# Variants of a minibinder against a MazG domain protein

The target is the MazG nucleotide pyrophosphohydrolase domain protein from the Aneurinibacillus group.

Target sequence: MEIVLPRLNRLVPSLESTFHKLVEEQGELSEAILGWIDEQGTPRAREALENVAGELLDVAQTCISMTFVLEDLAPDVRLEEMIDDHLAKLLRKGYLHSVAGDIYITVNKDGFRELSLPRLVIPGVTMDSTVLNISVAIGRFAQWIGKFRGASGEVRRYTDEQILKGCGLNLLHIAQCCFTMLYILEETFLMDIDVLMRMHIDKLKRRGYVG

Starting binder: DNQPLRNFLKHQIKAMKKQLRNSGGMSKKDRKRIARHAKKFQAWYKEDFGEDVDDGFDLDVDEFLKD

Predicted complex (target, then binder):
Amino acid sequence: MEIVLPRLNRLVPSLESTFHKLVEEQGELSEAILGWIDEQGTPRAREALENVAGELLDVAQTCISMTFVLEDLAPDVRLEEMIDDHLAKLLRKGYLHSVAGDIYITVNKDGFRELSLPRLVIPGVTMDSTVLNISVAIGRFAQWIGKFRGASGEVRRYTDEQILKGCGLNLLHIAQCCFTMLYILEETFLMDIDVLMRMHIDKLKRRGYVG
Amino acid sequence: DNQPLRNFLKHQIKAMKKQLRNSGGMSKKDRKRIARHAKKFQAWYKEDFGEDVDDGFDLDVDEFLKD
């Protein structure tokens, strides 16, 4: 099963609101992971792991929702170009072995765009390394946001488009960390990704974000 | 030799050159954006592999970067 996350209807996040939401959701993800560690070997271990997966989906959704909005903020910012840059970096790192069929942006039956990210081949990915990599990328995302105003005494050195692309690449990195961990949960812990995705989409429908 | 990266960059550069060749209905701004992206990947290819990409497509991307 491939994870695919939609653009949300009637939701127009800003960079600032996305940053605040990511900080909150990273805290919720970390709390869920600590809960799973505490519940290992107990009857509640499976439910705790499902909570971790739910928080990973929430973090990924927050990132992907903002990436769709970035194109609206500047005419030279295109999601396909940022995805190409992201894929090239993954290939350079050796985490991908091929990019066949290259359709990571699709349109669903309701006319909304959807984003998927590839399955990676990365040794040694753990819940701990996932949270740390997400934390680093949130920090880099915040640094790019700060370049709109410059630091005290600092001359602004980047165009709006460069800043937004920097933001977008870090959002894609966070989402990729989430997708990679979710696929590991499927492979190693036999998590049912189809069920998790249906629950996530049903939540979005109840909130009126998808049809 | 990172053959998957080599193949990906070559493929994307060729695809962008095809877009530029067929860009008659596209704004100058959009053509320039595509050209900048193609140049970025050409530079990345040269940095990693030590040679200019040979994509089999005779089109000068720099012509689309002029103001």

Every structure and binding outcome here is computed, and none comes from a measurement.

## 1. F8->L and R36->V

The pair F8->L and R36->V appears severely detrimental to predicted binding. In the starting binder, F8 on helix 1 lies against target D84, L87, A88, L91 and V99, while R36 on helix 2 forms a salt bridge with target D76.

Leucine would cover less of that mostly hydrophobic patch, and valine cannot pair with an acid. The variant has no reliable pose, though, and the swaps come together, so neither can be singled out. The starting design remains the incumbent.

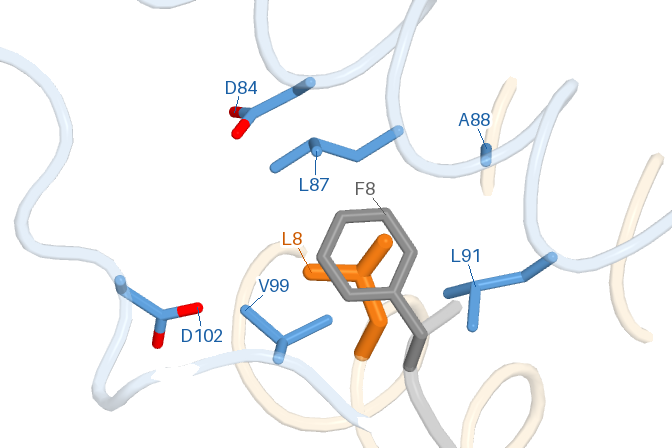
F8->L near target D84, L87, A88, L91 and V99, with the old side chain gray, the new one orange and target residues blue. Throughout, dashed lines are the polar contacts of just the one model drawn; the discussion ignores those that don't recur across predictions.

## 2. N2->Q and Q12->N

Where N2->Q and Q12->N are made, this binder's predicted affinity drops sharply. In the incumbent, N2 in the N-terminal loop hydrogen-bonds to the backbone of target L91, and Q12 on helix 1 hydrogen-bonds to target D84.

Both swaps keep the amide but change its reach, lengthening one side chain and shortening the other. Hydrogen bonds are sensitive to distance, so either could suffer, but the variant cannot be placed with enough certainty to check. Both swaps are dropped.

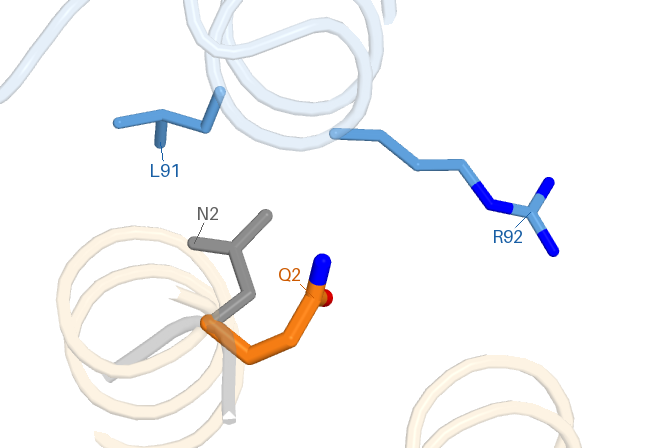
N2->Q beside target L91 and R92, with the variant laid onto the earlier design's pose.

## 3. P4->Y

For the P4->Y variant, the computed affinity holds steady. P4, near the start of binder helix 1, rests on target H97. With tyrosine there, the binder is modelled in a different pose, where Y4 meets target E16, F19, A142 and I145.

A similar result on another surface says little about how tyrosine would suit the original spot. The incumbent keeps its proline.

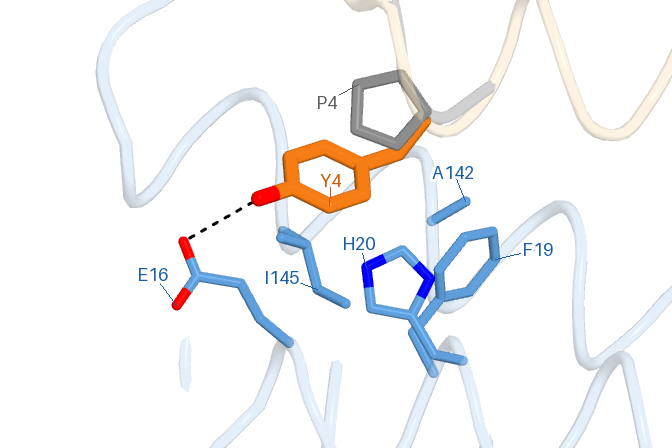
P4->Y among target E16, F19, H20, A142 and I145, with the old binder laid onto the new pose.

## 4. K40->N

For the binder in complex with the target, K40->N is predicted to be an affinity-enhancing change. K40 on helix 2 forms a salt bridge with target D85, whereas N40 makes no lasting contact. Nearby, binder H37 switches its hydrogen bond from target D85 to D84.

Exposed salt bridges often contribute little, and removing this one may let H37 settle on a better partner, although that is only an inference. This variant becomes the incumbent.

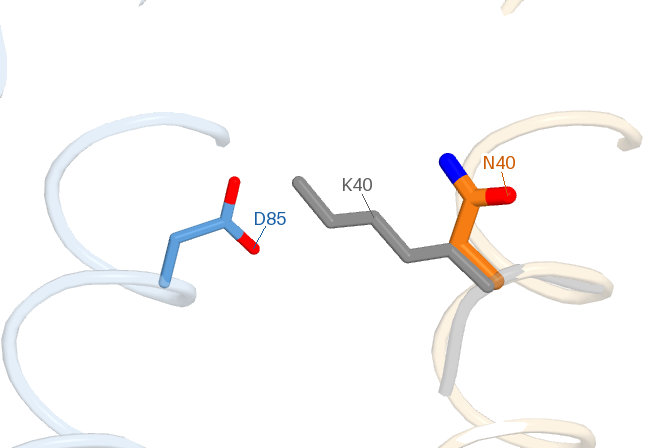
K40->N next to target D85.

## 5. H11->K and K29->R

What H11->K and K29->R together do to modelled binding is strengthen it. On binder helix 1, H11 has no stable contact, and K11 only grazes target A100 and G101. On helix 2, the incumbent's K29 lies against target D76, while R29 lies against P75.

Arginine's broad, charged end may suit this acid-bearing loop of the target, but the contact changes are modest and do not show which swap helps. Both are carried forward in the new incumbent.

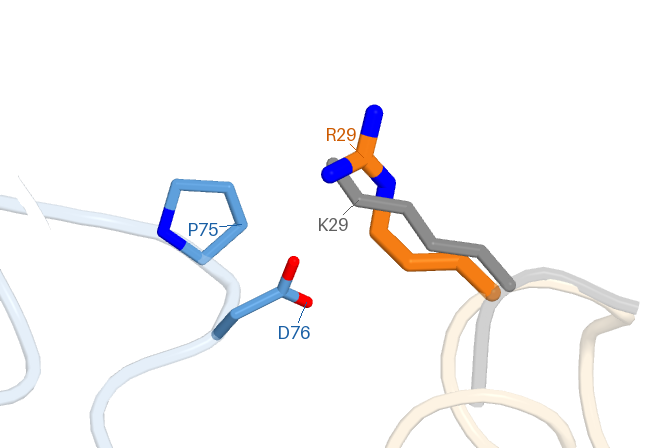
K29->R beside target P75 and D76.

## 6. Q12->R

Benchmarked against the incumbent, the Q12->R variant ranks higher for predicted binding. Q12 on binder helix 1 offers target D84 a neutral hydrogen bond. R12 both presses against D84 and forms a salt bridge with it.

This swap comes alone, so it earns the credit. The likely reason is that arginine brings a positive charge to the carboxylate on a side chain long enough to reach comfortably. R12 joins N40, K11 and R29 in the incumbent.

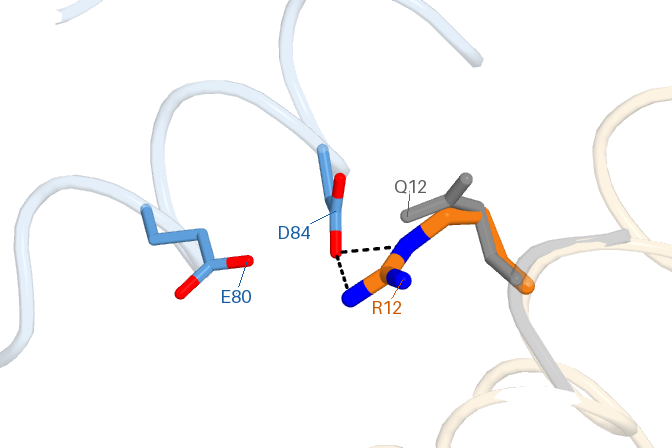
Q12->R with target E80 and D84.

## 7. L5->Y

L5->Y appears inconsequential for predicted binding. On binder helix 1, either residue sits against target A88, L91 and R92, but the neighbours adjust. Binder N2 gains a hydrogen bond to the backbone of target R92, binder F8 loses touch with target D84, and binder W44 trades target K89 and R92 for D85.

The larger ring seems to fit through a rearrangement with no net benefit, so L5 stays.

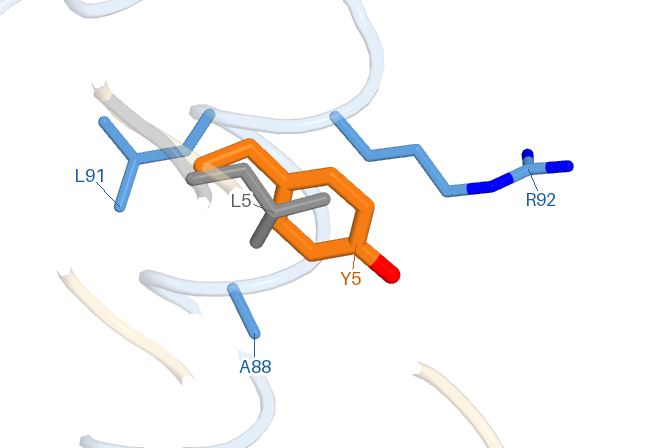
L5->Y against target A88, L91 and R92.

## 8. N2->D

Where N2->D is made, this binder's computed affinity is preserved. The hydrogen bond from the binder's N-terminal loop to the backbone of target L91 disappears, and D2 finds no consistent partner.

Aspartate has nearly the shape of asparagine but lacks its hydrogen-bond donor, which would explain the lost contact. That bond apparently contributes little. The incumbent is unchanged.

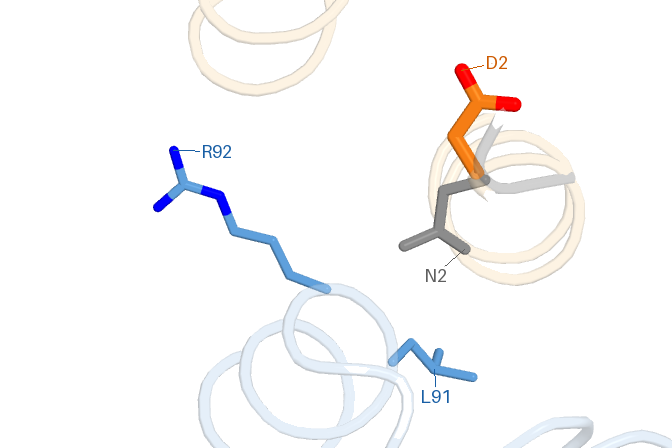
N2->D near target L91 and R92.

## 9. L5->M and R12->L

For the variant with L5->M and R12->L, the predicted affinity declines steeply. No trustworthy pose emerges, leaving only the incumbent's helix 1 contacts to reason from: L5 against target A88, L91 and R92, and R12 paired with target D84.

Methionine is a mild replacement at a position that already tolerates tyrosine, while leucine at 12 removes the charge facing D84. That makes R12->L the likelier cause, though it is not isolated here. Neither swap is kept.

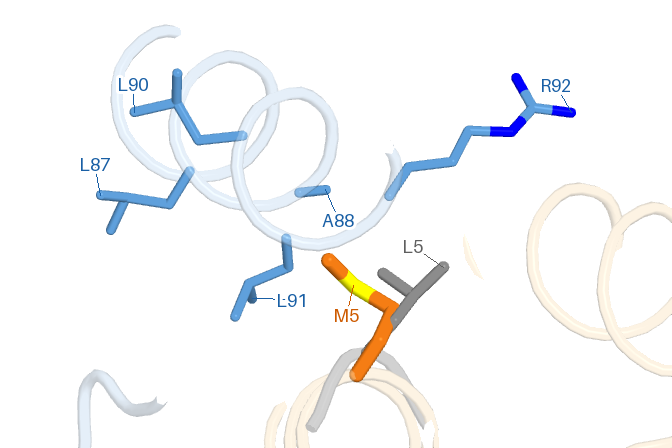
L5->M near target L87, A88, L90, L91 and R92, with the variant laid onto the earlier design's pose.

## 10. E47->Q

In the modelled complex, E47->Q is an affinity-neutral change. E47 on binder helix 2 forms a salt bridge with target R92 in the starting design, but in the incumbent it only brushes that residue, and Q47 does the same.

The charge seems dispensable at such a marginal contact, perhaps because binder D48 already pairs with R92. The incumbent retains E47.

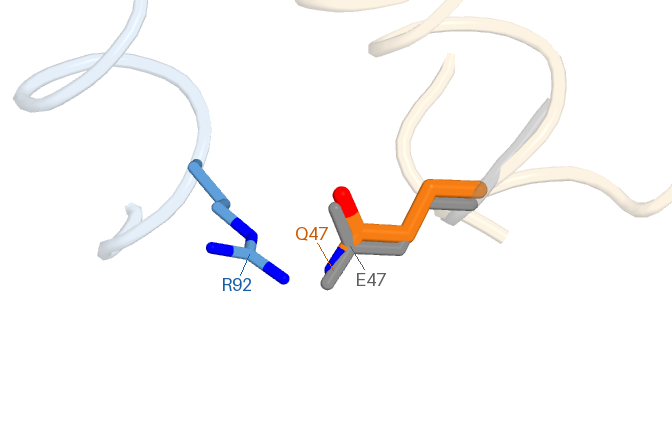
E47->Q beside target R92.

## 11. R12->S and H37->N

What R12->S and H37->N do to predicted binding is weaken it greatly. On binder helix 1, S12 loses the hold that arginine has on target D84. On helix 2, N37 still touches target E81 but lacks the histidine's hydrogen bond to D84. Binder F41 also comes away from target D85.

Both helices thus lose a polar link to the same aspartate, which plausibly explains the large drop, though each swap's share is unknown. The incumbent stands.

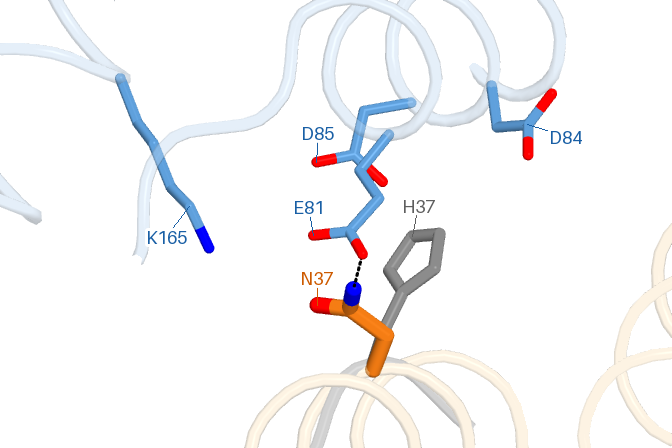
H37->N with target E81, D84, D85 and K165.

## 12. K11->A

Set against the incumbent, the K11->A variant ranks about equally for computed binding. K11 on binder helix 1 makes only glancing contact with target A100 and G101, and alanine gives that up.

Since trimming the lysine costs so little, K29->R looks like the more probable source of the gain in variant 5, although removing H11 could also have mattered. K11 stays.

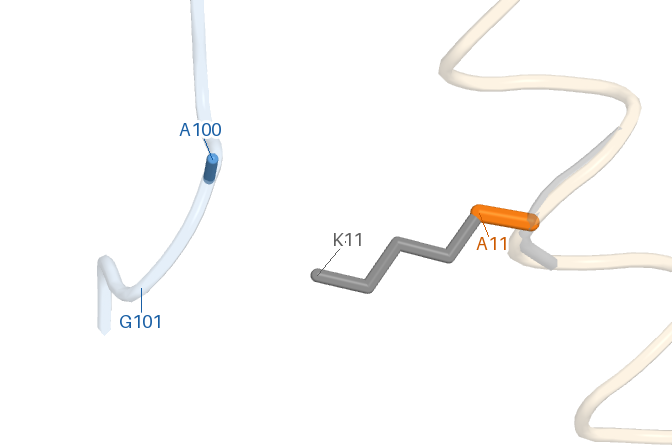
K11->A near target A100 and G101.

## 13. H37->Y

H37->Y appears detrimental to modelled binding. H37 on binder helix 2 touches target E81 and hydrogen-bonds to D84. Y37 lies against target E81, D84 and D85, with hydrogen bonds to the backbones of E81 and D85 and to the D85 side chain.

That looks like a richer set of contacts, yet the hydrogen bond to D84 is gone, and binder F41 no longer rests on target D85. The bulkier ring may displace interactions worth more than those it adds. H37 is retained.

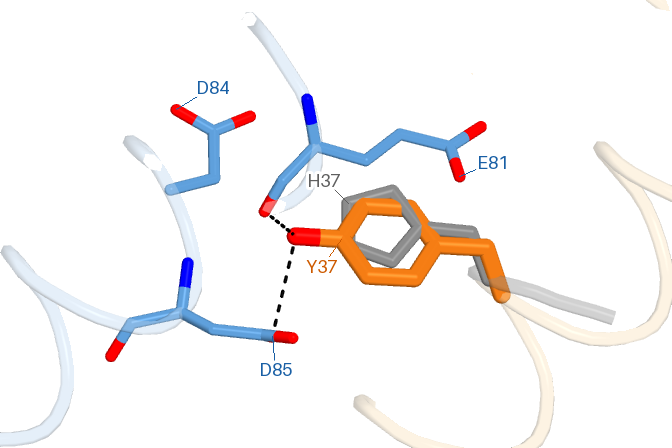
H37->Y against target E81, D84 and D85.

## 14. P4->Y and F8->K

Where P4->Y and F8->K are made, the expected affinity falls a long way, and the binder has no dependable pose. In the incumbent, both residues are on helix 1, with P4 on target H97 and F8 on the patch around target L87, A88, L91 and V99.

P4->Y alone is neutral in variant 3, albeit in an earlier background and another pose. Suspicion therefore falls on F8->K, which would put a charge against a largely nonpolar surface. Both swaps are discarded.

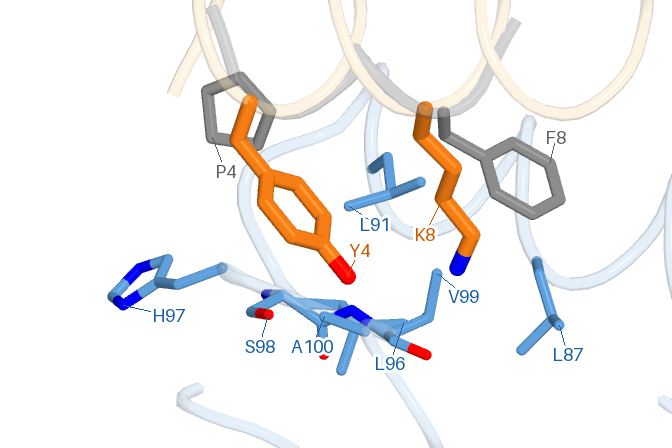
F8->K and P4->Y near target L87, L91, H97 and V99, with the variant laid onto the earlier design's pose.

## 15. F8->Y

For the F8->Y variant, the predicted affinity stays about level. Y8 on binder helix 1 keeps the ring's contacts with target L87, A88, L91 and V99, and it hydrogen-bonds to target D84 where phenylalanine simply touches it. Binder N2 also gains a hydrogen bond to the backbone of target R92.

Keeping the aromatic ring probably preserves what matters, while the new hydroxyl bond may only repay the cost of shedding water. F8 stays.

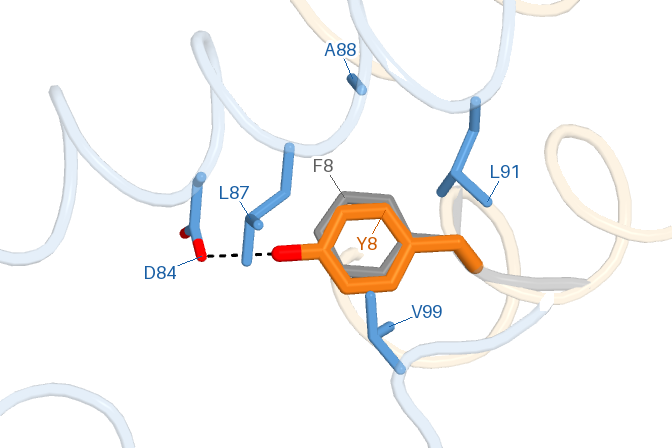
F8->Y among target D84, L87, A88, L91 and V99.

## 16. R12->N

For the binder in complex with the target, R12->N is predicted to be a strongly affinity-reducing change. The salt bridge from helix 1 to target D84 is lost, and N12 hardly reaches that residue. Binder F41 loses its contact with target D85 as well.

This swap isolates position 12, where a short, neutral side chain seems unable to engage D84. It also suggests that the position 12 swaps contribute to the losses in variants 2, 9 and 11. R12 is kept.

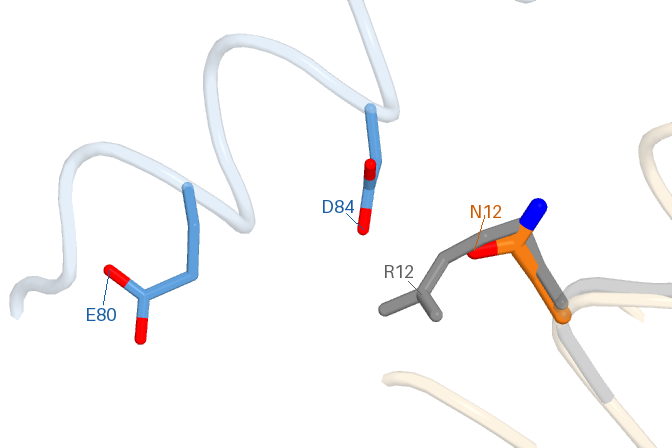
R12->N with target E80 and D84.

## 17. D48->W

What D48->W does to computed binding is leave it essentially as is. D48 on binder helix 2 forms a salt bridge with target R92, and W48 lies against that arginine instead. Meanwhile, binder W44 loses target R92 and picks up D85.

Arginine can partner an aromatic face as well as an acid, so one interaction may be standing in for the other. The incumbent keeps D48.

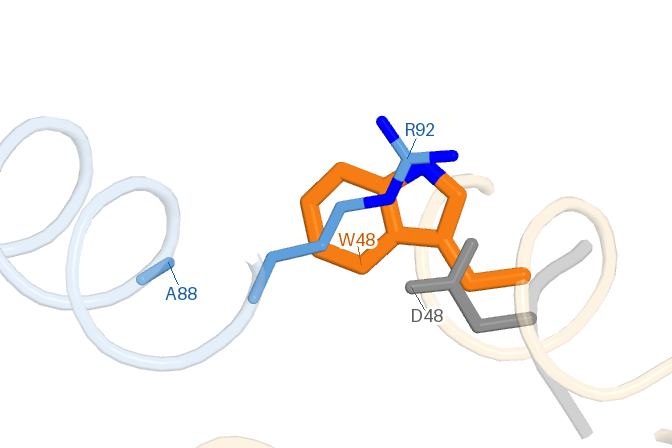
D48->W beside target A88 and R92.

## The best design and what the target wants

The best design overall is variant 6, which carries H11->K, Q12->R, K29->R and K40->N. It ranks far above the start for predicted binding, and its interface is modelled with confidence.

Final binder: DNQPLRNFLKKRIKAMKKQLRNSGGMSKRDRKRIARHAKNFQAWYKEDFGEDVDDGFDLDVDEFLKD

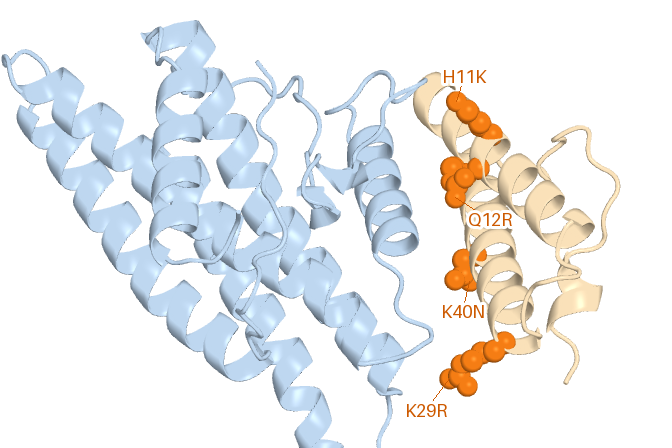
The whole final complex, with the target pale blue, the binder pale orange and the side chains that differ from the start as orange spheres.

The predictions favor a binder that engages target D84 from both helices. Binder position 12 gives the clearest evidence: long, positive arginine beats glutamine, and every variant with asparagine, serine or leucine there fares far worse. At binder position 37, histidine hydrogen-bonded to D84 is preferred over the larger tyrosine. At position 40, asparagine beats lysine despite giving up a salt bridge.

The target's hydrophobic patch of L87, A88, L91 and V99 appears to want an aromatic ring at binder position 8, either phenylalanine or tyrosine. Leucine and lysine there look risky, although each is tested only alongside another swap. Binder position 5 packs beside it and accepts leucine or tyrosine.

Along binder helix 2, the final model has R29 touching target P75 and forming a salt bridge with D76, R33 paired with target E81, F41 on target D84 and D85, and W44 on target A88, K89 and R92. R33, F41 and W44 are never varied, so their importance is inferred from contacts alone. Binder positions 2, 11, 47 and 48 each tolerate the single swap tried in the final background.

On these predictions, the things to avoid are a short, uncharged residue at binder position 12, extra bulk at 37 and loss of the ring at 8. It is also worth checking that binder F41 stays on target D85, since that contact disappears in several of the lower-ranked variants.